# Side-chain swaps in an antibody against a bacterial plasmid stabilization protein

The starting design is an antibody Fv, with a heavy chain (HC) and a light chain (LC), set against a mostly helical face of a bacterial plasmid stabilization system protein. None of these antibodies has been made or assayed; all structures and binding effects are computed.

Target sequence: MKEIIFHPLAQQELDDAIGYYKTQDKAIALEFLNTVESSTNLLTRYPELGLKFRGSVRRLVISKFPYSLLYRLLDGEQIYILAIAHHKQKPNYWRKRK

Starting design: VH: QITLKESGPTLVKPTQTLTLTCTFSGFVLITKYLIISWIRQPPGKALEWLALIDENDRKLNNPSLKSRLTVTKDTSKNQVVLTMTNMDPVDTATYYCARSFDIFNFEYWGQGTLVTVSS VL: DIQMTQSPSSLSTSVGDRVTITCRASQGISNKLAWYQQKPGKAPKLLIYEASSLMSGVASRFSGSGSGTDFTFTISSLQPEDVATYFCQQYYSNHATFGQGTKLEIK

Folding the sequences together gives this model.
Amino acid sequence: MKEIIFHPLAQQELDDAIGYYKTQDKAIALEFLNTVESSTNLLTRYPELGLKFRGSVRRLVISKFPYSLLYRLLDGEQIYILAIAHHKQKPNYWRKRK
Amino acid sequence: QITLKESGPTLVKPTQTLTLTCTFSGFVLITKYLIISWIRQPPGKALEWLALIDENDRKLNNPSLKSRLTVTKDTSKNQVVLTMTNMDPVDTATYYCARSFDIFNFEYWGQGTLVTVSS
Amino acid sequence: DIQMTQSPSSLSTSVGDRVTITCRASQGISNKLAWYQQKPGKAPKLLIYEASSLMSGVASRFSGSGSGTDFTFTISSLQPEDVATYFCQQYYSNHATFGQGTKLEIK
Repeated sequence: MKEIIFHPLAQQELDDAIGYYKTQDKAIALEFLNTVESSTNLLTRYPELGLKFRGSVRRLVISKFPYSLLYRLLDGEQIYILAIAHHKQKPNYWRKRK
Repeated sequence: QITLKESGPTLVKPTQTLTLTCTFSGFVLITKYLIISWIRQPPGKALEWLALIDENDRKLNNPSLKSRLTVTKDTSKNQVVLTMTNMDPVDTATYYCARSFDIFNFEYWGQGTLVTVSS
Repeated sequence: DIQMTQSPSSLSTSVGDRVTITCRASQGISNKLAWYQQKPGKAPKLLIYEASSLMSGVASRFSGSGSGTDFTFTISSLQPEDVATYFCQQYYSNHATFGQGTKLEIK
């Protein structure tokens, strides 16, 4: 199984999204977290599931929520999550993330 | 598909130190809202919460046992480790690790491991 | 420590019966109470959190109510698969404490 690594800013985006949904309803926050976890688990089995997006970055839309995983495949064994991007974010806001 | 599994010795002599490892899969401990706890259950008795650790290496021990307990994590291995010193026969119990969201709502549990403390 | 006291300690009843289990906290805990089901040789399963909120996938025959110090867990119509020990847990304080459990059996 491939390893999942989060960019620090993607980790912050995950925390912010969970916090946002938690203020509305704990059940929605749990569902969001479960959906992110399910999506990352799918990527460990099917690393190329996300569509090519820009350069080496792939995009996987998270079901039921207005977010996408932006990720890069590192040399065979690691999946690097660059962003958990809300669909209303400006295009390419993440592009300086390394 | 989230799983946790406890591993370590099943038999420990009095005064020895117990070390248990919780190995988890199906998630990474990457958000401040996820907490791993250790909980034990003596045969036929109530559950007792022991300790927790979160993503930020924040730790809290049960006050009644605090000097005996150490919890550490290795996020690269998806592991949390409990160390409990000066074991006694009254510490015989099934030991669980569990994941909670935000606080002590233990949604996912390991299968548990029985640890017997006897001469 | 906040002590949690359950009643009864054991209960034997028939399929289809209504089951009621109570839990009392030694001090006010608002609604910060969870209910668990534990079958022999298995880990606990979280059924209810915040006194009355059902976890996803939990049958609607399970319910909880109460706040403060007095809490009630109910199975509206007992099914054979509900044979288990049930216990409450407070999470109001900075560490969890659990009730001693109620062993539920079918006559």

Numbering is sequential along each chain. In CDR-H1, HC V28 and I30 rest on target F6, while HC T31, K32 and Y33 gather around target D15. In CDR-H3, HC F101 lies across a patch that includes target I18, L30 and L33, and salt bridges join HC R99 to target E37 and HC D102 to target K22. LC Y49 leans on target K26.

## Trial 1: HC E55->Y

The predicted effect of HC E55->Y is favorable for binding. The glutamate in CDR-H2 hydrogen-bonds to target Q11, and tyrosine does the same while also packing against it, which plausibly explains the gain. HC E107 also settles onto target L30. This variant becomes the parent sequence, on which further swaps are made.

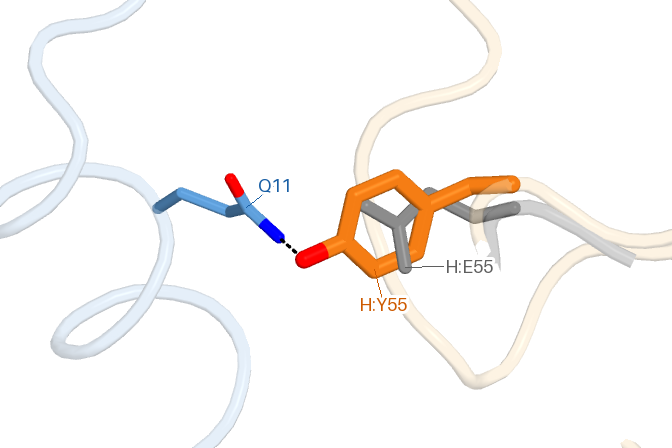
HC E55->Y beside target Q11, with the old side chain gray, the new one orange and the target residue blue. In every panel, a dashed line is a polar contact in that particular model; a bond that most other predictions lack is treated as absent in the text.

## Trial 2: HC K32->G

HC K32->G is expected to make a much looser binder than the parent sequence. Lysine lies against target D15 and hydrogen-bonds to it through the backbone, whereas glycine only grazes it. HC F101 also loses target K22, and HC E107 loses target L30. Glycine offers no side chain for packing and may slacken the loop.

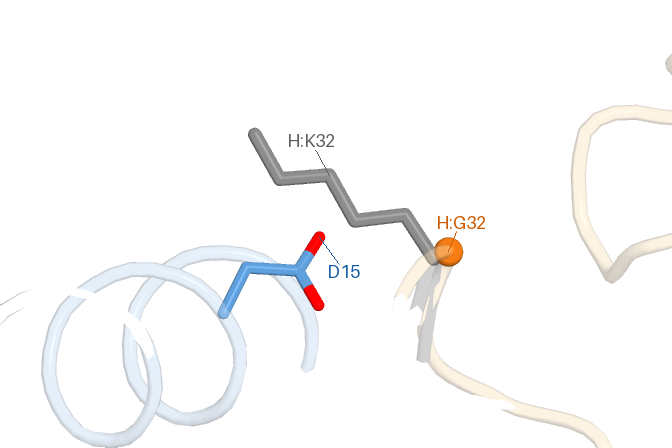
HC K32->G beside target D15.

## Trial 3: HC I30->F and HC E107->I

With HC I30->F and E107->I, predicted binding suffers. The phenylalanine keeps target F6 and reaches target L14, L33, V36 and E37, but gives up the packing and backbone hydrogen bond at target Q11. HC F27 and V28 lose packing too, so the ring may displace its own loop. HC I107 scarcely reaches target L30, where glutamate packs. Either swap could be responsible.

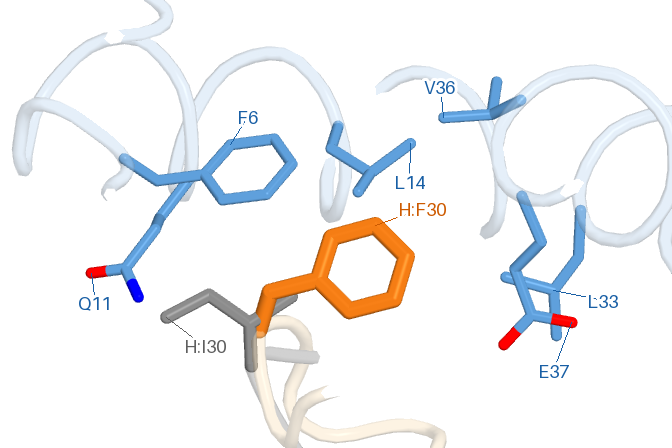
HC I30->F among target F6, Q11, L14, L33, V36 and E37.

## Trial 4: HC T31->W and HC K32->R

The variant with HC T31->W and K32->R is modelled as a far weaker binder than the parent sequence. It yields no reliable bound structure, so its contacts cannot be read. Threonine fits against target L14, D15 and I18, where tryptophan may be too bulky, but the arginine could also contribute.

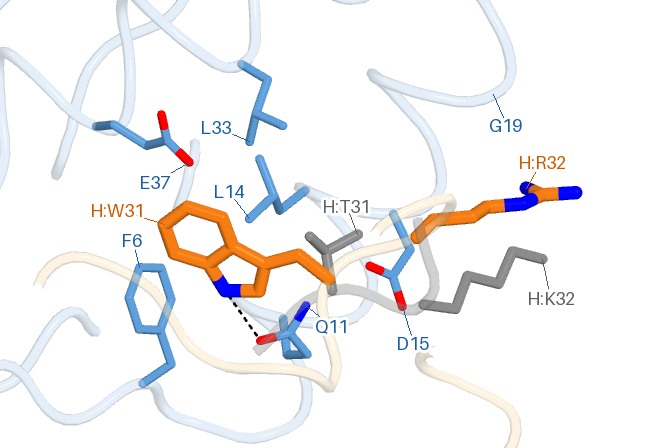
HC T31->W and K32->R, with target residues including L14, D15 and G19.

## Trial 5: HC Y33->R

The computed effect of HC Y33->R is strongly unfavorable. Tyrosine spreads over target D15, I18 and K22. Arginine holds only target I18 and brings its positive charge near target K22, suggesting repulsion. HC K32 also loses its backbone bond to target D15, and new contacts at target K26 do not compensate.

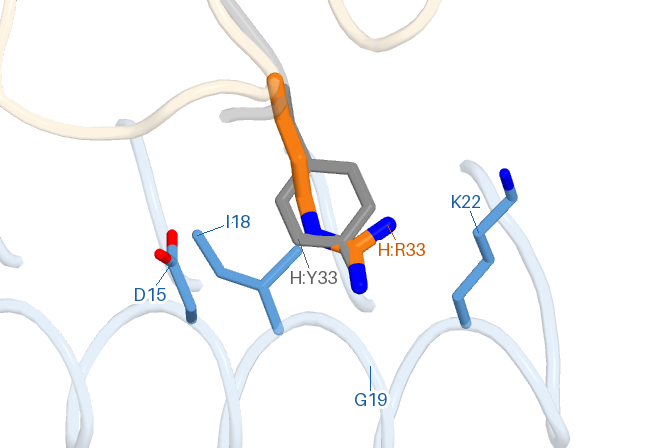
HC Y33->R beside target D15, I18, G19 and K22.

## Trial 6: HC T31->S and HC N105->E

Together, HC T31->S and N105->E are predicted to make a tighter binder. Serine keeps the hydrogen bond to target D15 but sheds threonine's packing on target L14 and I18. Where asparagine only brushes target K26, glutamate forms a salt bridge, and LC E50 and Y49 engage that lysine too.

The charge pairing probably outweighs the packing lost here and at HC Y55, F101 and E107, though neither swap is tried alone. Both enter the parent sequence.

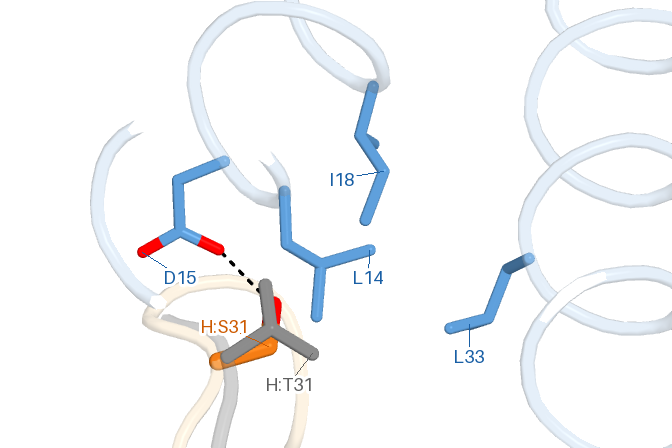
HC T31->S beside target L14, D15, I18 and L33.

## Trial 7: HC K32->G

When HC K32->G is made in the updated parent sequence, predicted binding suffers badly. This time the backbone bond to target D15 survives, but the packing there disappears, and HC F27 comes off target E37. The backbone bond alone appears insufficient.

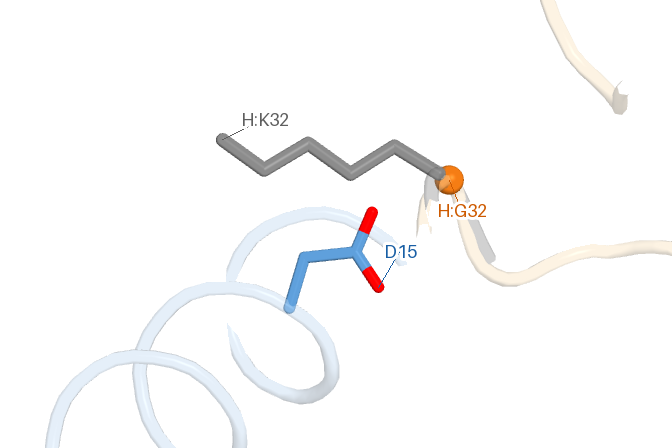
HC K32->G next to target D15.

## Trial 8: HC V28->F and HC K32->G

Set against the parent sequence, the variant with HC V28->F and K32->G is a weaker predicted binder. HC V28 now rests on target I4, and phenylalanine extends this to target T44. Glycine again keeps only the backbone bond to target D15. HC I30 shifts its packing from target Q11 to L14, and LC E50 loses its salt bridge. Given its record as a single swap, glycine is the likely liability.

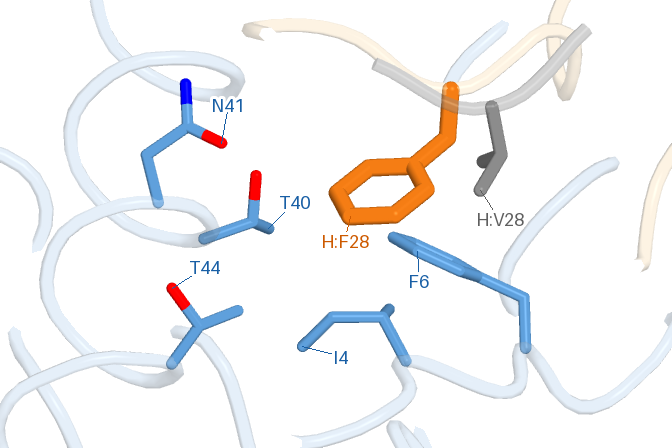
HC V28->F near target I4, F6, T40, N41 and T44.

## Trial 9: HC V28->F and HC I103->P

The modelled effect of HC V28->F with I103->P is unfavorable. Phenylalanine touches target I4 just as valine does, and neither residue at HC 103 holds a lasting contact. Some packing is even gained elsewhere, so the contacts do not explain the decline.

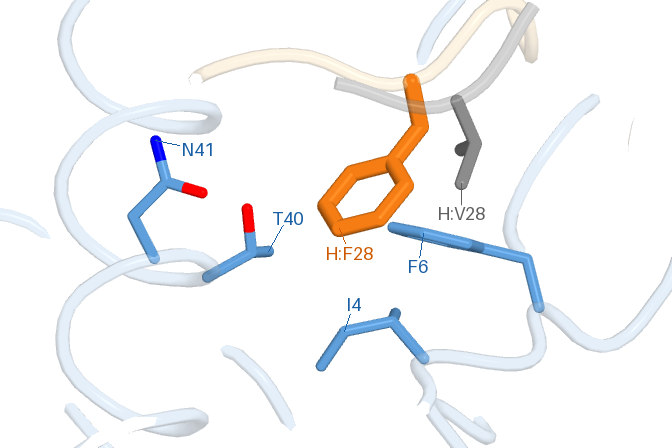
HC V28->F near target I4, F6, T40 and N41.

## Trial 10: HC K32->G and LC M55->N

HC K32->G with LC M55->N is expected to give a far looser binder. Packing on target D15 vanishes again, and LC Y49 and E50 let go of target K26. Neither residue at LC 55 engages the target steadily, so any effect there is presumably indirect. The glycine could account for a loss this large.

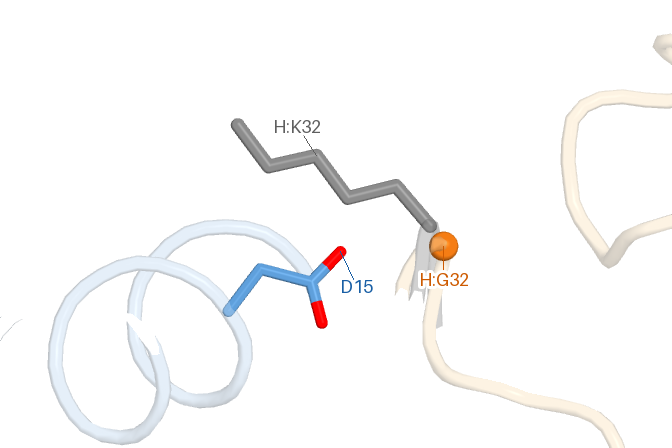
HC K32->G with target D15.

## Trial 11: HC I103->P

With HC I103->P alone, computed binding suffers. Neither side chain has a stable target contact, and HC Y55 and F101 gain contacts, so the interface offers no clear cause. Proline restricts the backbone and may disturb the shape of CDR-H3.

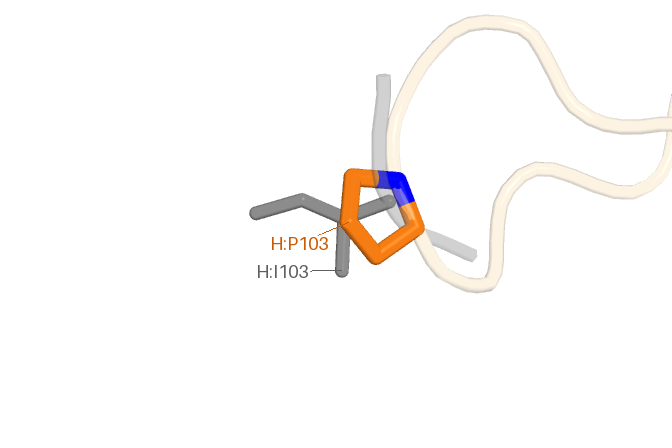
HC I103->P, with no target residue near enough to draw.

## Trial 12: HC V28->I and HC L34->V

The variant with HC V28->I and L34->V is predicted to bind more strongly than the parent sequence. Isoleucine, a carbon larger than valine, keeps target I4 and also reaches target F6. At HC 34, the shorter valine still meets target L33. Fuller coverage of the hydrophobic strand residues is a reasonable explanation, although the swaps are not separated. Both are carried forward.

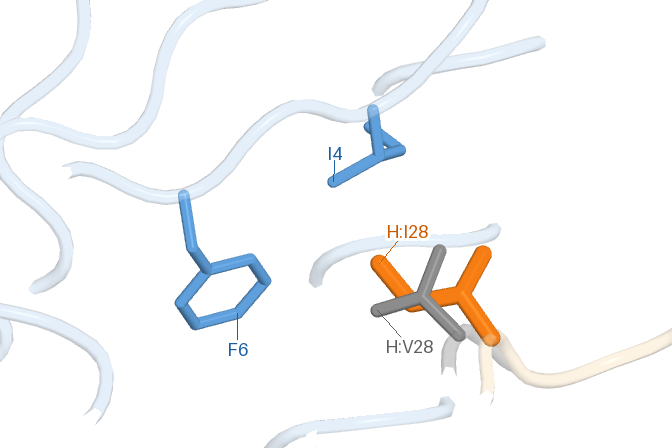
HC V28->I beside target I4 and F6.

## Trial 13: HC K32->H and HC Y108->S

The predicted effect of HC K32->H with Y108->S is strongly unfavorable. Histidine keeps lysine's contacts with target D15 and adds a hydrogen bond, while serine drops tyrosine's faint touch on target N34. These local changes do not explain so large a fall. CDR-H1 does rearrange, which may matter: HC F27 leaves target E37, taking over target I4 from HC I28 and target N41 from HC G26.

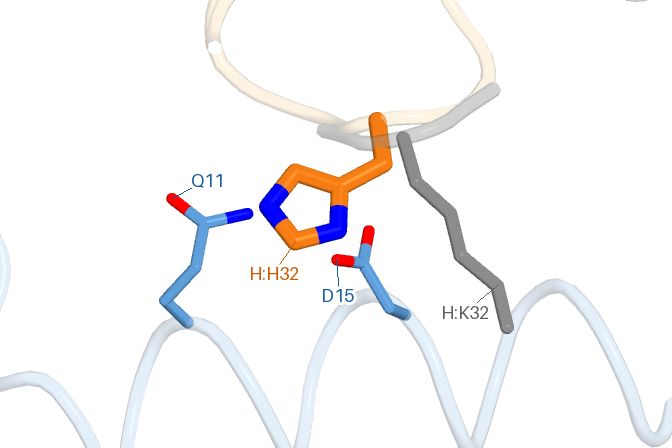
HC K32->H beside target Q11 and D15.

## Trial 14: HC Y33->W and HC E107->N

HC Y33->W with E107->N is expected to make a looser binder. Tryptophan covers target D15, I18, G19 and K22 as tyrosine does, and adds a hydrogen bond to the backbone of target D15. HC 107 only skims target L30 before and after. Nothing in these contacts accounts for the loss.

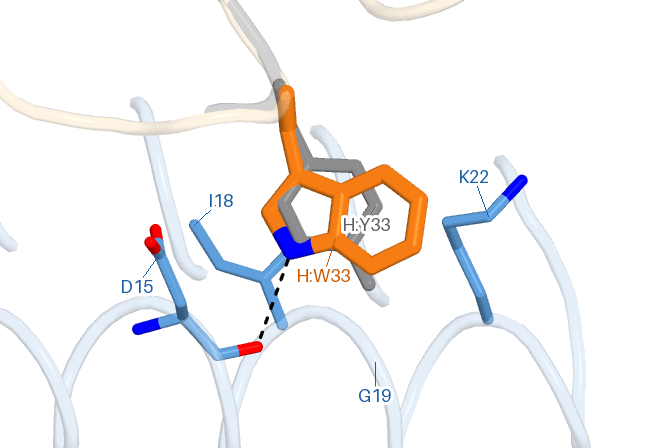
HC Y33->W beside target D15, I18, G19 and K22.

## Trial 15: HC I28->L and HC Y33->W

With HC I28->L and Y33->W, modelled binding suffers. Leucine retains isoleucine's contacts with target I4 and F6, and tryptophan again adds its hydrogen bond. Since both tryptophan variants fall behind, the larger ring may fit less comfortably, but it is never tried alone.

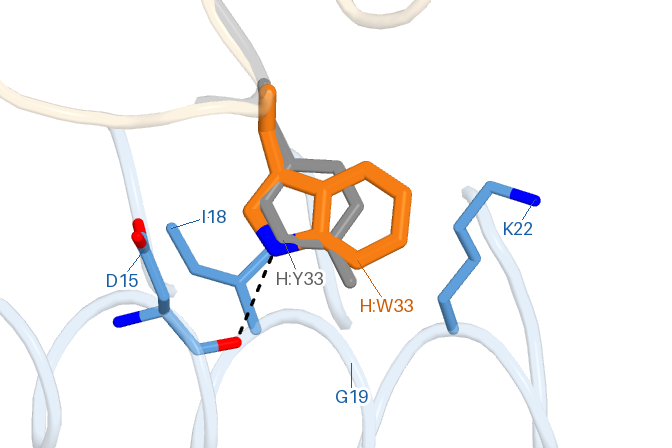
HC Y33->W against target D15, I18, G19 and K22.

## The resulting design

The best design comes from trial 12 and carries HC V28->I, T31->S, L34->V, E55->Y and N105->E. It is predicted to bind far better than the start, with a confidently modelled interface.

Final design: VH: QITLKESGPTLVKPTQTLTLTCTFSGFILISKYVIISWIRQPPGKALEWLALIDYNDRKLNNPSLKSRLTVTKDTSKNQVVLTMTNMDPVDTATYYCARSFDIFEFEYWGQGTLVTVSS VL: DIQMTQSPSSLSTSVGDRVTITCRASQGISNKLAWYQQKPGKAPKLLIYEASSLMSGVASRFSGSGSGTDFTFTISSLQPEDVATYFCQQYYSNHATFGQGTKLEIK

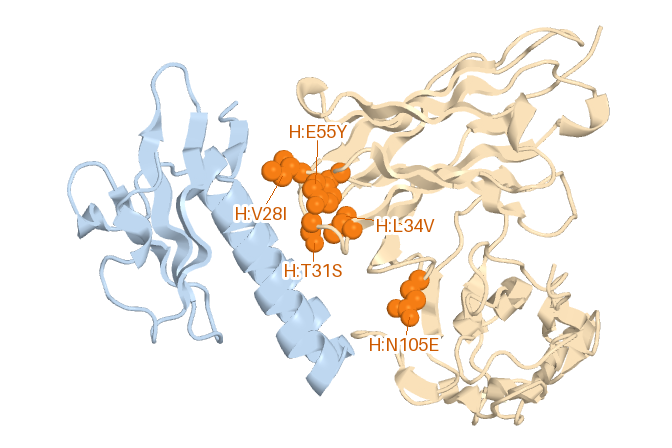
The whole complex, with the target pale blue, the binder pale orange and the changed side chains as orange spheres.

## What this target wants from a binder

In CDR-H1, the predictions favor branched hydrophobic side chains: HC I28 over target I4 and F6, HC I30 against target F6 and Q11, and HC V34 on target L33. Around target D15, they favor a small hydroxyl side chain at HC 31, lysine at HC 32 and tyrosine at HC 33. Tyrosine at HC 55 helps when introduced, though it has no steady contact in the final model.

In CDR-H3, the favored design keeps aromatic HC F101 on the patch around target I18, L30 and L33. Complementary charges flank it, with HC R99 at target E37, HC D102 at target K22, and HC E105 joining LC E50 at target K26.

The predictions most clearly disfavor glycine at HC 32, arginine at HC 33 and proline at HC 103. Larger rings at HC 28, 30, 31 and 33, and arginine or histidine at HC 32, also fare poorly, though only paired swaps speak to them. Added contacts alone do not ensure better predicted binding here.